Reshaping a minibinder against an HPr protein

The target is the HPr family phosphocarrier protein of Coprococcus catus: MISAQVTIHTPHGLHLRPAGELAEEALKYRCRVSLAHGDKEISAKSLLGILSLCIRQDTEITVVCDGMDEQEALEGMVQFIEHL

The starting minibinder is: PRRRILRRLRRLFERQEEVENITRRQMRRVLRRIARIFRRYFPEEIEEAVEEEGFDEAYEEFEEADEDSEEFDLLWTEVVRILLRLYERLKSQ

In silico complex, binder last:
Amino acid sequence: MISAQVTIHTPHGLHLRPAGELAEEALKYRCRVSLAHGDKEISAKSLLGILSLCIRQDTEITVVCDGMDEQEALEGMVQFIEHL
Amino acid sequence: PRRRILRRLRRLFERQEEVENITRRQMRRVLRRIARIFRRYFPEEIEEAVEEEGFDEAYEEFEEADEDSEEFDLLWTEVVRILLRLYERLKSQ
Repeated sequence: MISAQVTIHTPHGLHLRPAGELAEEALKYRCRVSLAHGDKEISAKSLLGILSLCIRQDTEITVVCDGMDEQEALEGMVQFIEHL
Repeated sequence: PRRRILRRLRRLFERQEEVENITRRQMRRVLRRIARIFRRYFPEEIEEAVEEEGFDEAYEEFEEADEDSEEFDLLWTEVVRILLRLYERLKSQ
């Protein structure tokens, strides 16, 4: 299990469009991919889970990857989020 | 019964997750059905969302939004978040 902190810079936070793109990226990996903020942690493979975090612009979140391809997943997710 | 209605709501929320290519038209139809169920079976809880989160205004704007617009995505997100919070609250009772 590995994790990294990233900041969400999209103008309206993680609304439908960036949340959908993020979930599609997470689905490329076999391991568990989670997003954490505050006391909530949800699956990054779940559109409604992502939306439930209510992440606004300039909010720092934690990406957590746990499984066989966790290194590739973390690198891919961080890179993807940085280029939303 | 309350439990059966909540299971129906859960399935409707999950339908958005299970469709790989969710169209905006499908998203609108599912969200309308969710809202109708809440208004029929949980009217007091909807009234709280109206008073606390402006649900009626948000929903009216969503219903008027063009499915091809960026504004649709933002309004859908707002309405979904309100209804999802309400659903989670009802589940915890």

All structures and changes in binding described here are computed predictions, not measurements.

The starting design is the first reference, and p.Glu14Phe/p.Glu17Asp is compared with it. Binder Glu14, in helix 1, has no steady partner, while loop residue Glu17 hydrogen-bonds to target Ser46 and the backbone of Leu47 and Leu48. Predicted binding is sharply reduced. The variant has no reliable placement on the target, so neither swap can be singled out.

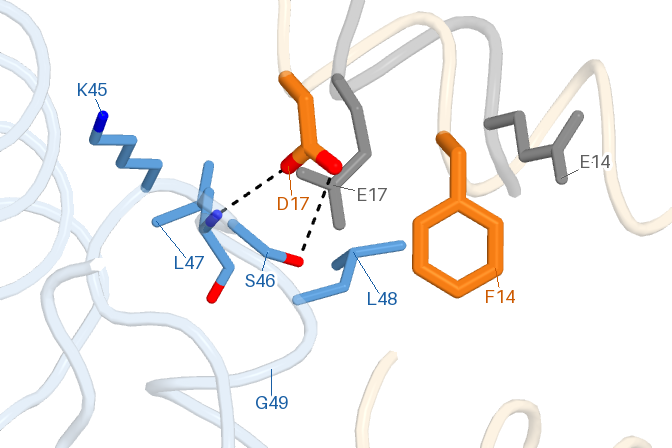
Binder swaps p.Glu17Asp/p.Glu14Phe beside target Ser46, Leu47 and Leu48, with old side chains gray, new ones orange and target residues blue. Dashes in these pictures mark polar contacts in a single prediction; the text counts only contacts that most of the models share.

In p.Gln16Asp/p.Arg81Gln, binder Gln16 starts without a regular contact, whereas Arg81, in helix 5, hydrogen-bonds to the backbone of target Leu14 and Leu51 and lies against Cys54. The variant scores far below the reference. Asp16 only grazes target Leu47, and Gln81 no longer reaches Leu14. Binder Glu17 also loses its bonds to the target backbone, which may account for much of the cost.

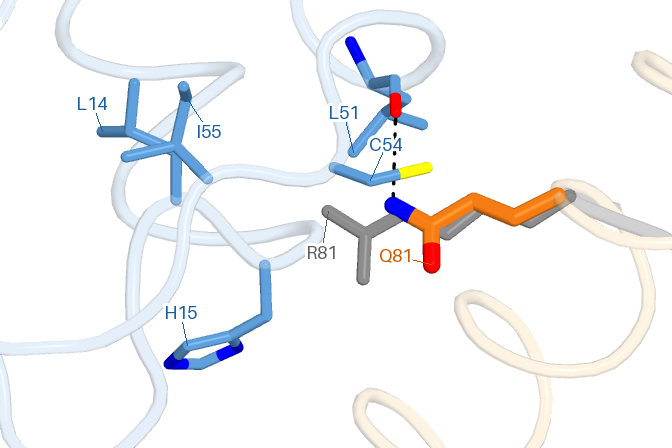
Binder swap p.Arg81Gln near target Leu14, Leu51 and Cys54.

The same Arg81 swap appears in p.Met27Gln/p.Arg81Gln, now alongside a change to helix 2, where Met27 rests on target Leu16. The modelled interface deteriorates. Gln27 hardly meets that leucine, Gln81 again misses target Leu14, and binder Glu17 stops leaning on target Ser46. A polar amide is probably a poorer neighbour for leucine than methionine is.

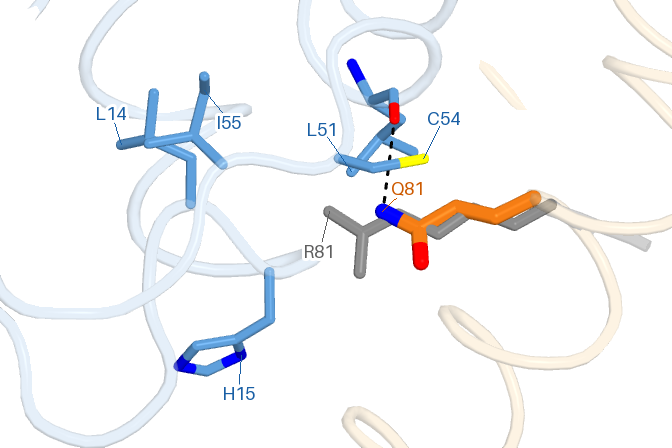
Binder swap p.Arg81Gln with target Leu14, His15, Leu51 and Cys54.

Both swaps in p.Asp73Trp/p.Thr77Val fall in helix 5. Asp73 sits against target Leu16, while Thr77 touches target His15 and hydrogen-bonds to the Leu16 backbone. The pair is predicted to be very damaging, and no dependable binding arrangement emerges. Valine resembles threonine in shape but lacks its hydroxyl, a plausible loss, although the bulk of tryptophan could equally be responsible.

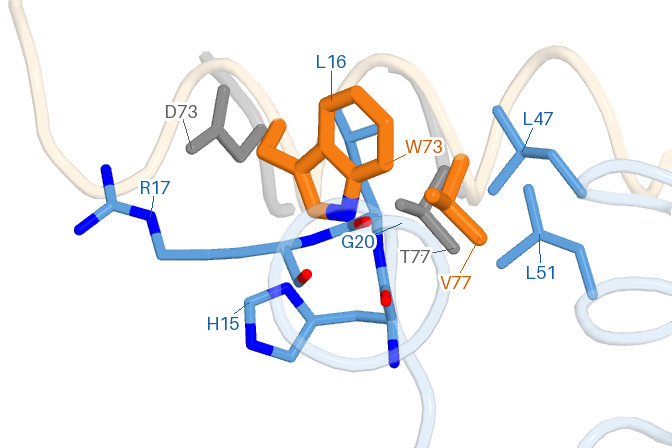
Binder swaps p.Asp73Trp/p.Thr77Val near target His15, Leu16 and Arg17, overlaid on the reference pose.

With p.Glu17Asp/p.Trp76Phe/p.Arg81Gln, three interface side chains become smaller. Glu17 holds the target's Ser46 to Leu48 stretch, Trp76 covers target Leu16 and Leu51, and Arg81 bonds to the target backbone. This variant scores above the reference and replaces it. Asp17 preserves the glutamate's contacts, Phe76 stays on target Leu16, and Gln81 retains target Leu51 and Cys54. Binder Gln16, Val19 and Phe72 newly meet target Leu48, Glu24 and Leu16, respectively. Smaller side chains may let the surfaces settle together, but no single swap can claim the gain.

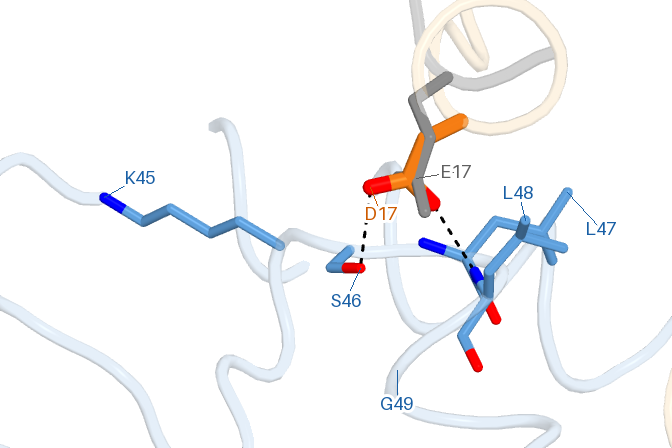
Binder swap p.Glu17Asp beside target Ser46, Leu47 and Leu48.

Next, p.Glu70Lys/p.Gln81Tyr reverses the charge of helix 5 residue Glu70, which brushes target His12, and replaces the glutamine bonded to the target Leu51 backbone. Predicted binding falls steeply, leaving the binder's position uncertain. Tyrosine may be too rigid to bond as arginine and glutamine do, though the charge reversal is not tested separately.

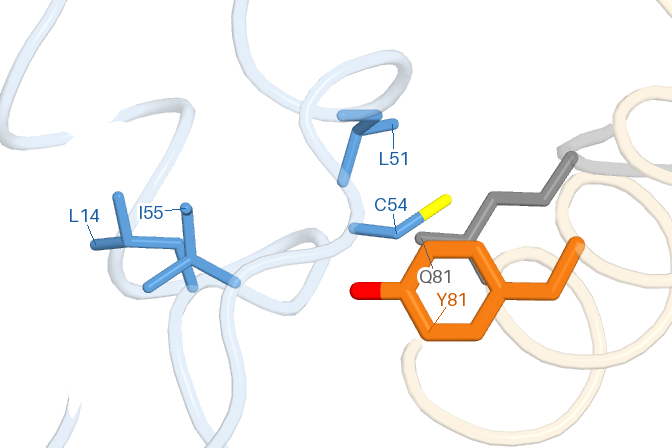
Binder swap p.Gln81Tyr near target Leu14, Leu51 and Cys54.

The loop is altered in p.Gln16Trp/p.Asp17Ile. Gln16 lies on target Leu48, and Asp17 bonds to target Ser46 and the backbone just beyond it. The result scores well below the reference. Trp16 still meets target Leu48, but Ile17 merely skims Ser46, and binder Phe72 leaves target Leu16. A carboxylate can accept hydrogen bonds from a serine hydroxyl and backbone NH groups; isoleucine's side chain cannot, which probably matters here.

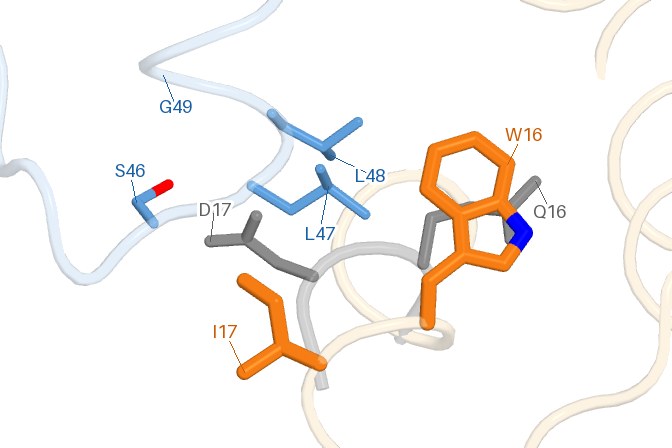
Binder swaps p.Asp17Ile/p.Gln16Trp with target Ser46, Leu47 and Leu48.

Along helix 5, p.Leu74Glu/p.Val80Ile/p.Arg85Asn replaces Leu74, which nestles against target His12 and His15. Val80 has only light contact with target Leu48 and Leu51, as does Arg85 with Cys54. These swaps are predicted to diminish binding greatly, and the complex cannot be modelled with confidence. Putting a charge in place of leucine's nonpolar contact with the histidine rings is one possible cause.

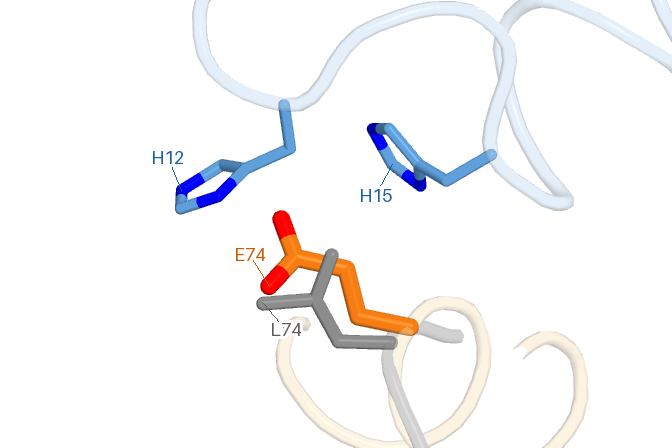
Binder swap p.Leu74Glu near target His12 and His15, overlaid on the reference pose.

In p.Arg24Lys/p.Glu70Pro, helix 2 residue Arg24 begins at the fringe of target Arg17, and Glu70 at the fringe of target His12. The modelled interface deteriorates badly. Neither new residue keeps a steady contact, but such small losses hardly explain the result. Proline lacks a backbone NH and may disturb helix 5.

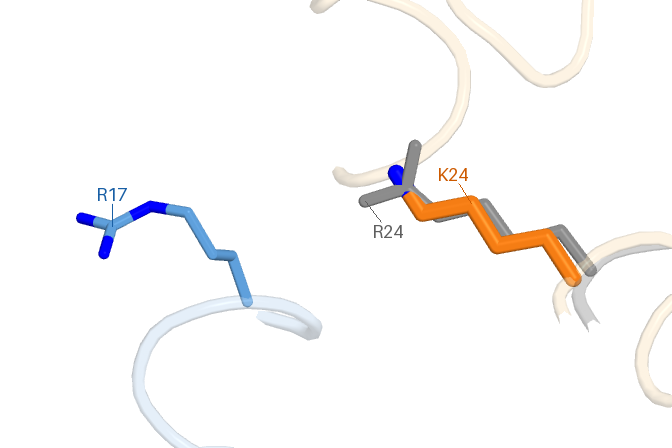
Binder swap p.Arg24Lys beside target Arg17.

The variant p.Gln16Asn/p.Glu70Gly shortens the glutamine on target Leu48 and removes the side chain near target His12. Predicted binding is reduced. Asn16 keeps its partner, Gly70 has none, and binder Leu84 moves from target Leu48 to Ser52. Glycine's flexibility might loosen the helix, although the contacts offer no clear explanation.

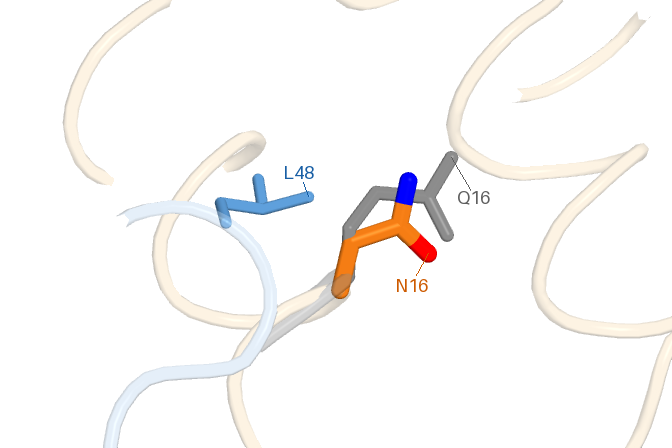
Binder swap p.Gln16Asn beside target Leu48.

With p.Gln16Ile/p.Asp73Leu, hydrophobic side chains replace Gln16 on target Leu48 and Asp73 on target Leu16. The combination is predicted to be strongly damaging. Both contacts persist, and binder Glu70 even gains a salt bridge to target Arg17, but binder Phe72 loses target Leu16. Evidently a neighbouring leucine does not guarantee that a greasier residue will help.

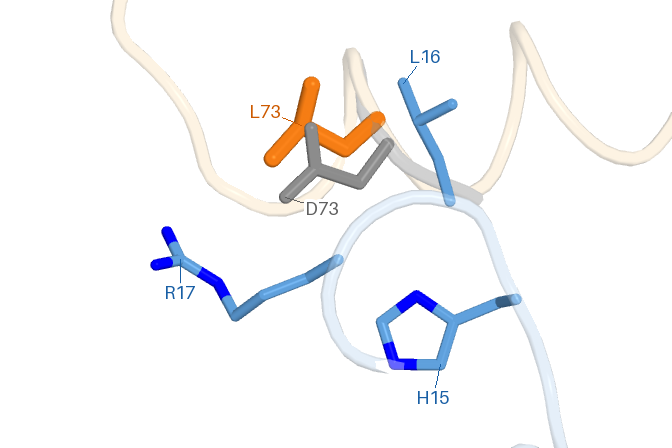
Binder swap p.Asp73Leu near target His15, Leu16 and Arg17.

Two earlier swaps meet in p.Glu14Phe/p.Gln16Asp. Glu14 still has no steady partner, and Gln16 rests on target Leu48. Together they are predicted to boost binding, and this variant becomes the reference. The binder shifts: Phe14 lies over target Gly49 and Ser52, while Asp16 hydrogen-bonds to target Ser43 and leans on Lys45. The backbone of binder Phe13, Phe14 and Arg15 now bonds to target Ser46, which Asp17 releases along with Leu48. Glycine's lack of a side chain probably leaves room for the ring. Both swaps previously appeared in poorly scoring variants, so their value seems to depend on each other or on the swaps already adopted.

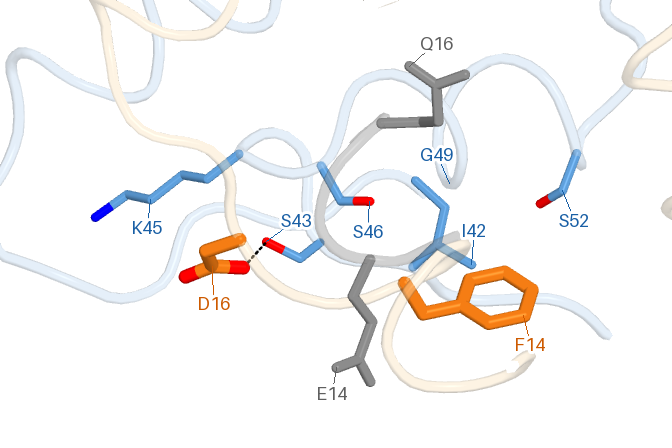
Binder swaps p.Gln16Asp/p.Glu14Phe near target Ser43, Lys45, Gly49 and Ser52, with the earlier binder overlaid on this variant's pose.

In p.Asp16Glu/p.Leu84Phe, the acid bonded to target Ser43 lengthens, and helix 5 residue Leu84, now on target Ser52, turns aromatic. Predicted binding is essentially unchanged, and the reference stays. Glu16 keeps target Ser43 and Lys45, and Phe84 keeps Ser52, although binder Phe13, Phe14 and Ile22 each lose some packing. Preserving charge at one position and hydrophobicity at the other appears sufficient.

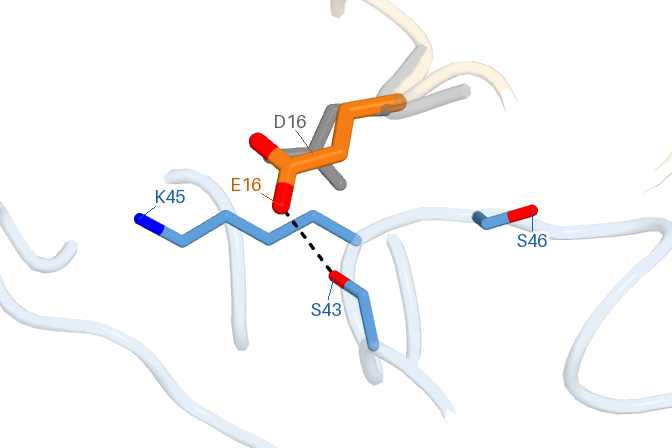
Binder swap p.Asp16Glu beside target Ser43, Lys45 and Ser46.

The variant p.Phe13His/p.Phe14Ile/p.Val80Tyr replaces the helix 1 phenylalanines covering target Leu48, Gly49 and Ser52, plus the valine now seated on target Leu48 and Leu51. It scores far below the reference. Tyr80 keeps the valine's partners, but His13 scarcely reaches target Leu48 and Ile14 loses steady contact. Bonds to target Ser43 and Ser46 vanish too, suggesting that the phenylalanines help position the adjoining loop.

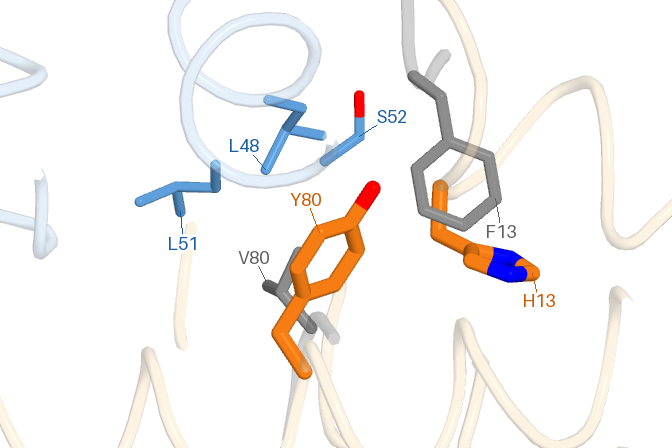
Binder swaps p.Val80Tyr/p.Phe13His near target Leu48, Leu51 and Ser52.

Helix 5 gains bulk in p.Phe76Trp/p.Thr77Tyr/p.Val80Met. Phe76 and Val80 share target Leu48 and Leu51, Phe76 also touches target Leu16, and Thr77 bonds to that residue's backbone. Predicted binding drops heavily, with no trustworthy pose. Tryptophan at 76 is accommodated in the starting design, so combined crowding or loss of threonine's bond seems likelier than that swap alone.

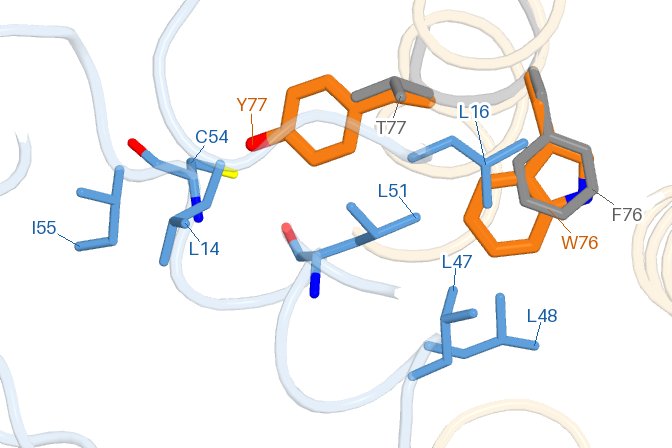
Binder swaps p.Thr77Tyr/p.Phe76Trp near target Leu16, Leu48 and Leu51, overlaid on the reference pose.

In p.Glu18Val/p.Phe76Leu, loop residue Glu18 initially just brushes target Leu27, while Phe76 spans the target's leucine cluster. This pair is predicted to be highly damaging, and the binder finds no convincing placement. Leucine may fill the space less well than an aromatic ring, though the loop swap could contribute.

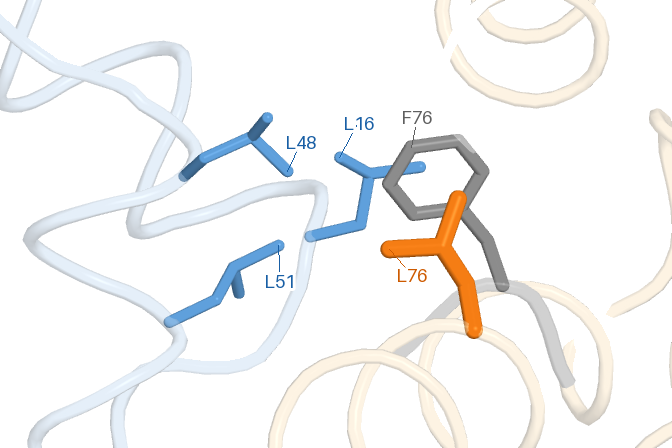
Binder swap p.Phe76Leu among target Leu16, Leu48 and Leu51.

Polar groups enter with p.Ile22Glu/p.Phe76Tyr/p.Leu84Glu. Loop residue Ile22 lies on target Gly20 and Ala23, Phe76 on the leucine cluster, and Leu84 on target Ser52. The modelled interface deteriorates severely. Tyr76 keeps the same partners and Glu84 adds a salt bridge to target Lys40, but Glu22 disengages, and binder Phe14 loses target Ser46 and Ser52. The new charge pair apparently cannot repay those losses.

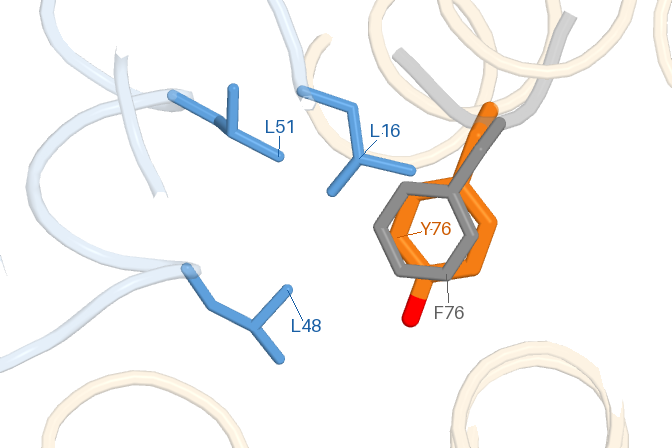
Binder swap p.Phe76Tyr among target Leu16, Leu48 and Leu51.

The variant p.Phe13Tyr/p.Phe14His/p.Leu74Gln changes the rings over target Leu48 and Gly49 and the leucine against target His12 and His15. Predicted binding is greatly reduced, and the pose is uncertain. Each swap makes a nonpolar contact more polar, a plausible cost that cannot be divided among them.

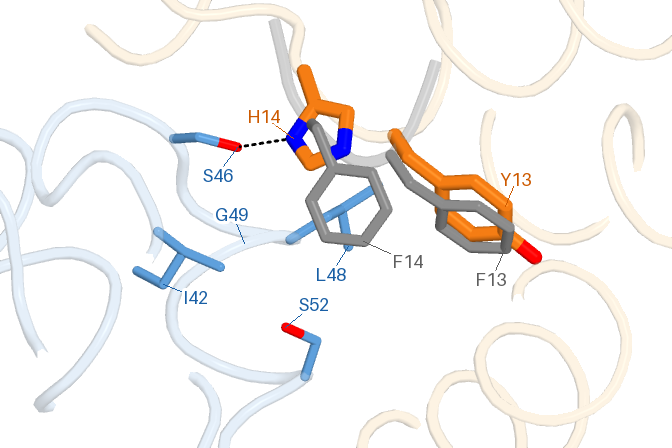
Binder swaps p.Phe13Tyr/p.Phe14His near target Ser46, Leu48, Gly49 and Ser52.

The best design overall carries p.Glu14Phe/p.Gln16Asp/p.Glu17Asp/p.Trp76Phe/p.Arg81Gln. It scores far above the start and has a confidently modelled interface. Its sequence is: PRRRILRRLRRLFFRDDEVENITRRQMRRVLRRIARIFRRYFPEEIEEAVEEEGFDEAYEEFEEADEDSEEFDLLFTEVVQILLRLYERLKSQ

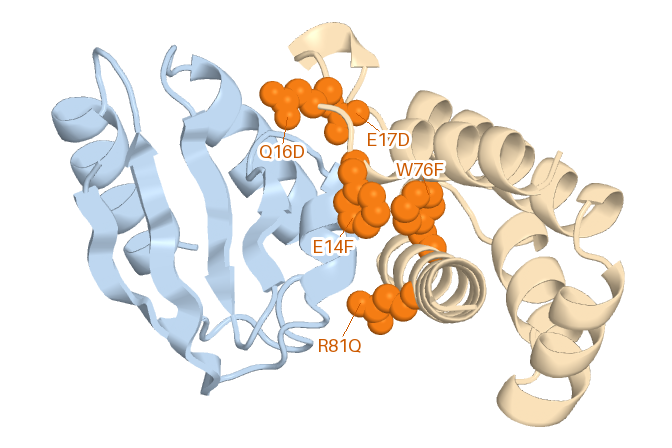
The final complex, with the target pale blue, the binder pale orange and side chains that differ from the start as orange spheres.

For this target, the predictions favor nonpolar cover over its Leu16, Leu48 and Leu51, supplied by binder Phe13, Phe72, Phe76 and Val80. Around that core, they favor binder Phe14 over target Gly49 and Ser52, Ile22 on target Gly20 and Ala23, Met27 on target Leu47, Leu74 against target His12 and His15, and leucine or phenylalanine at binder position 84.

Favored polar contacts are an acid at binder position 16, together with Phe14, facing target Ser43 and Lys45; binder backbone bonds to target Ser46; and binder Asp17, Thr77 and Gln81 bonding to the backbone of target Leu47, Leu16 and Leu51, respectively.

The predictions disfavor making the nonpolar contacts polar, crowding helix 5, putting proline or glycine at binder position 70, and replacing binder Asp17, Asp73 or Thr77 with hydrophobic residues. Because every variant combines swaps, these preferences are inferences, and a swap's value can change with its neighbours.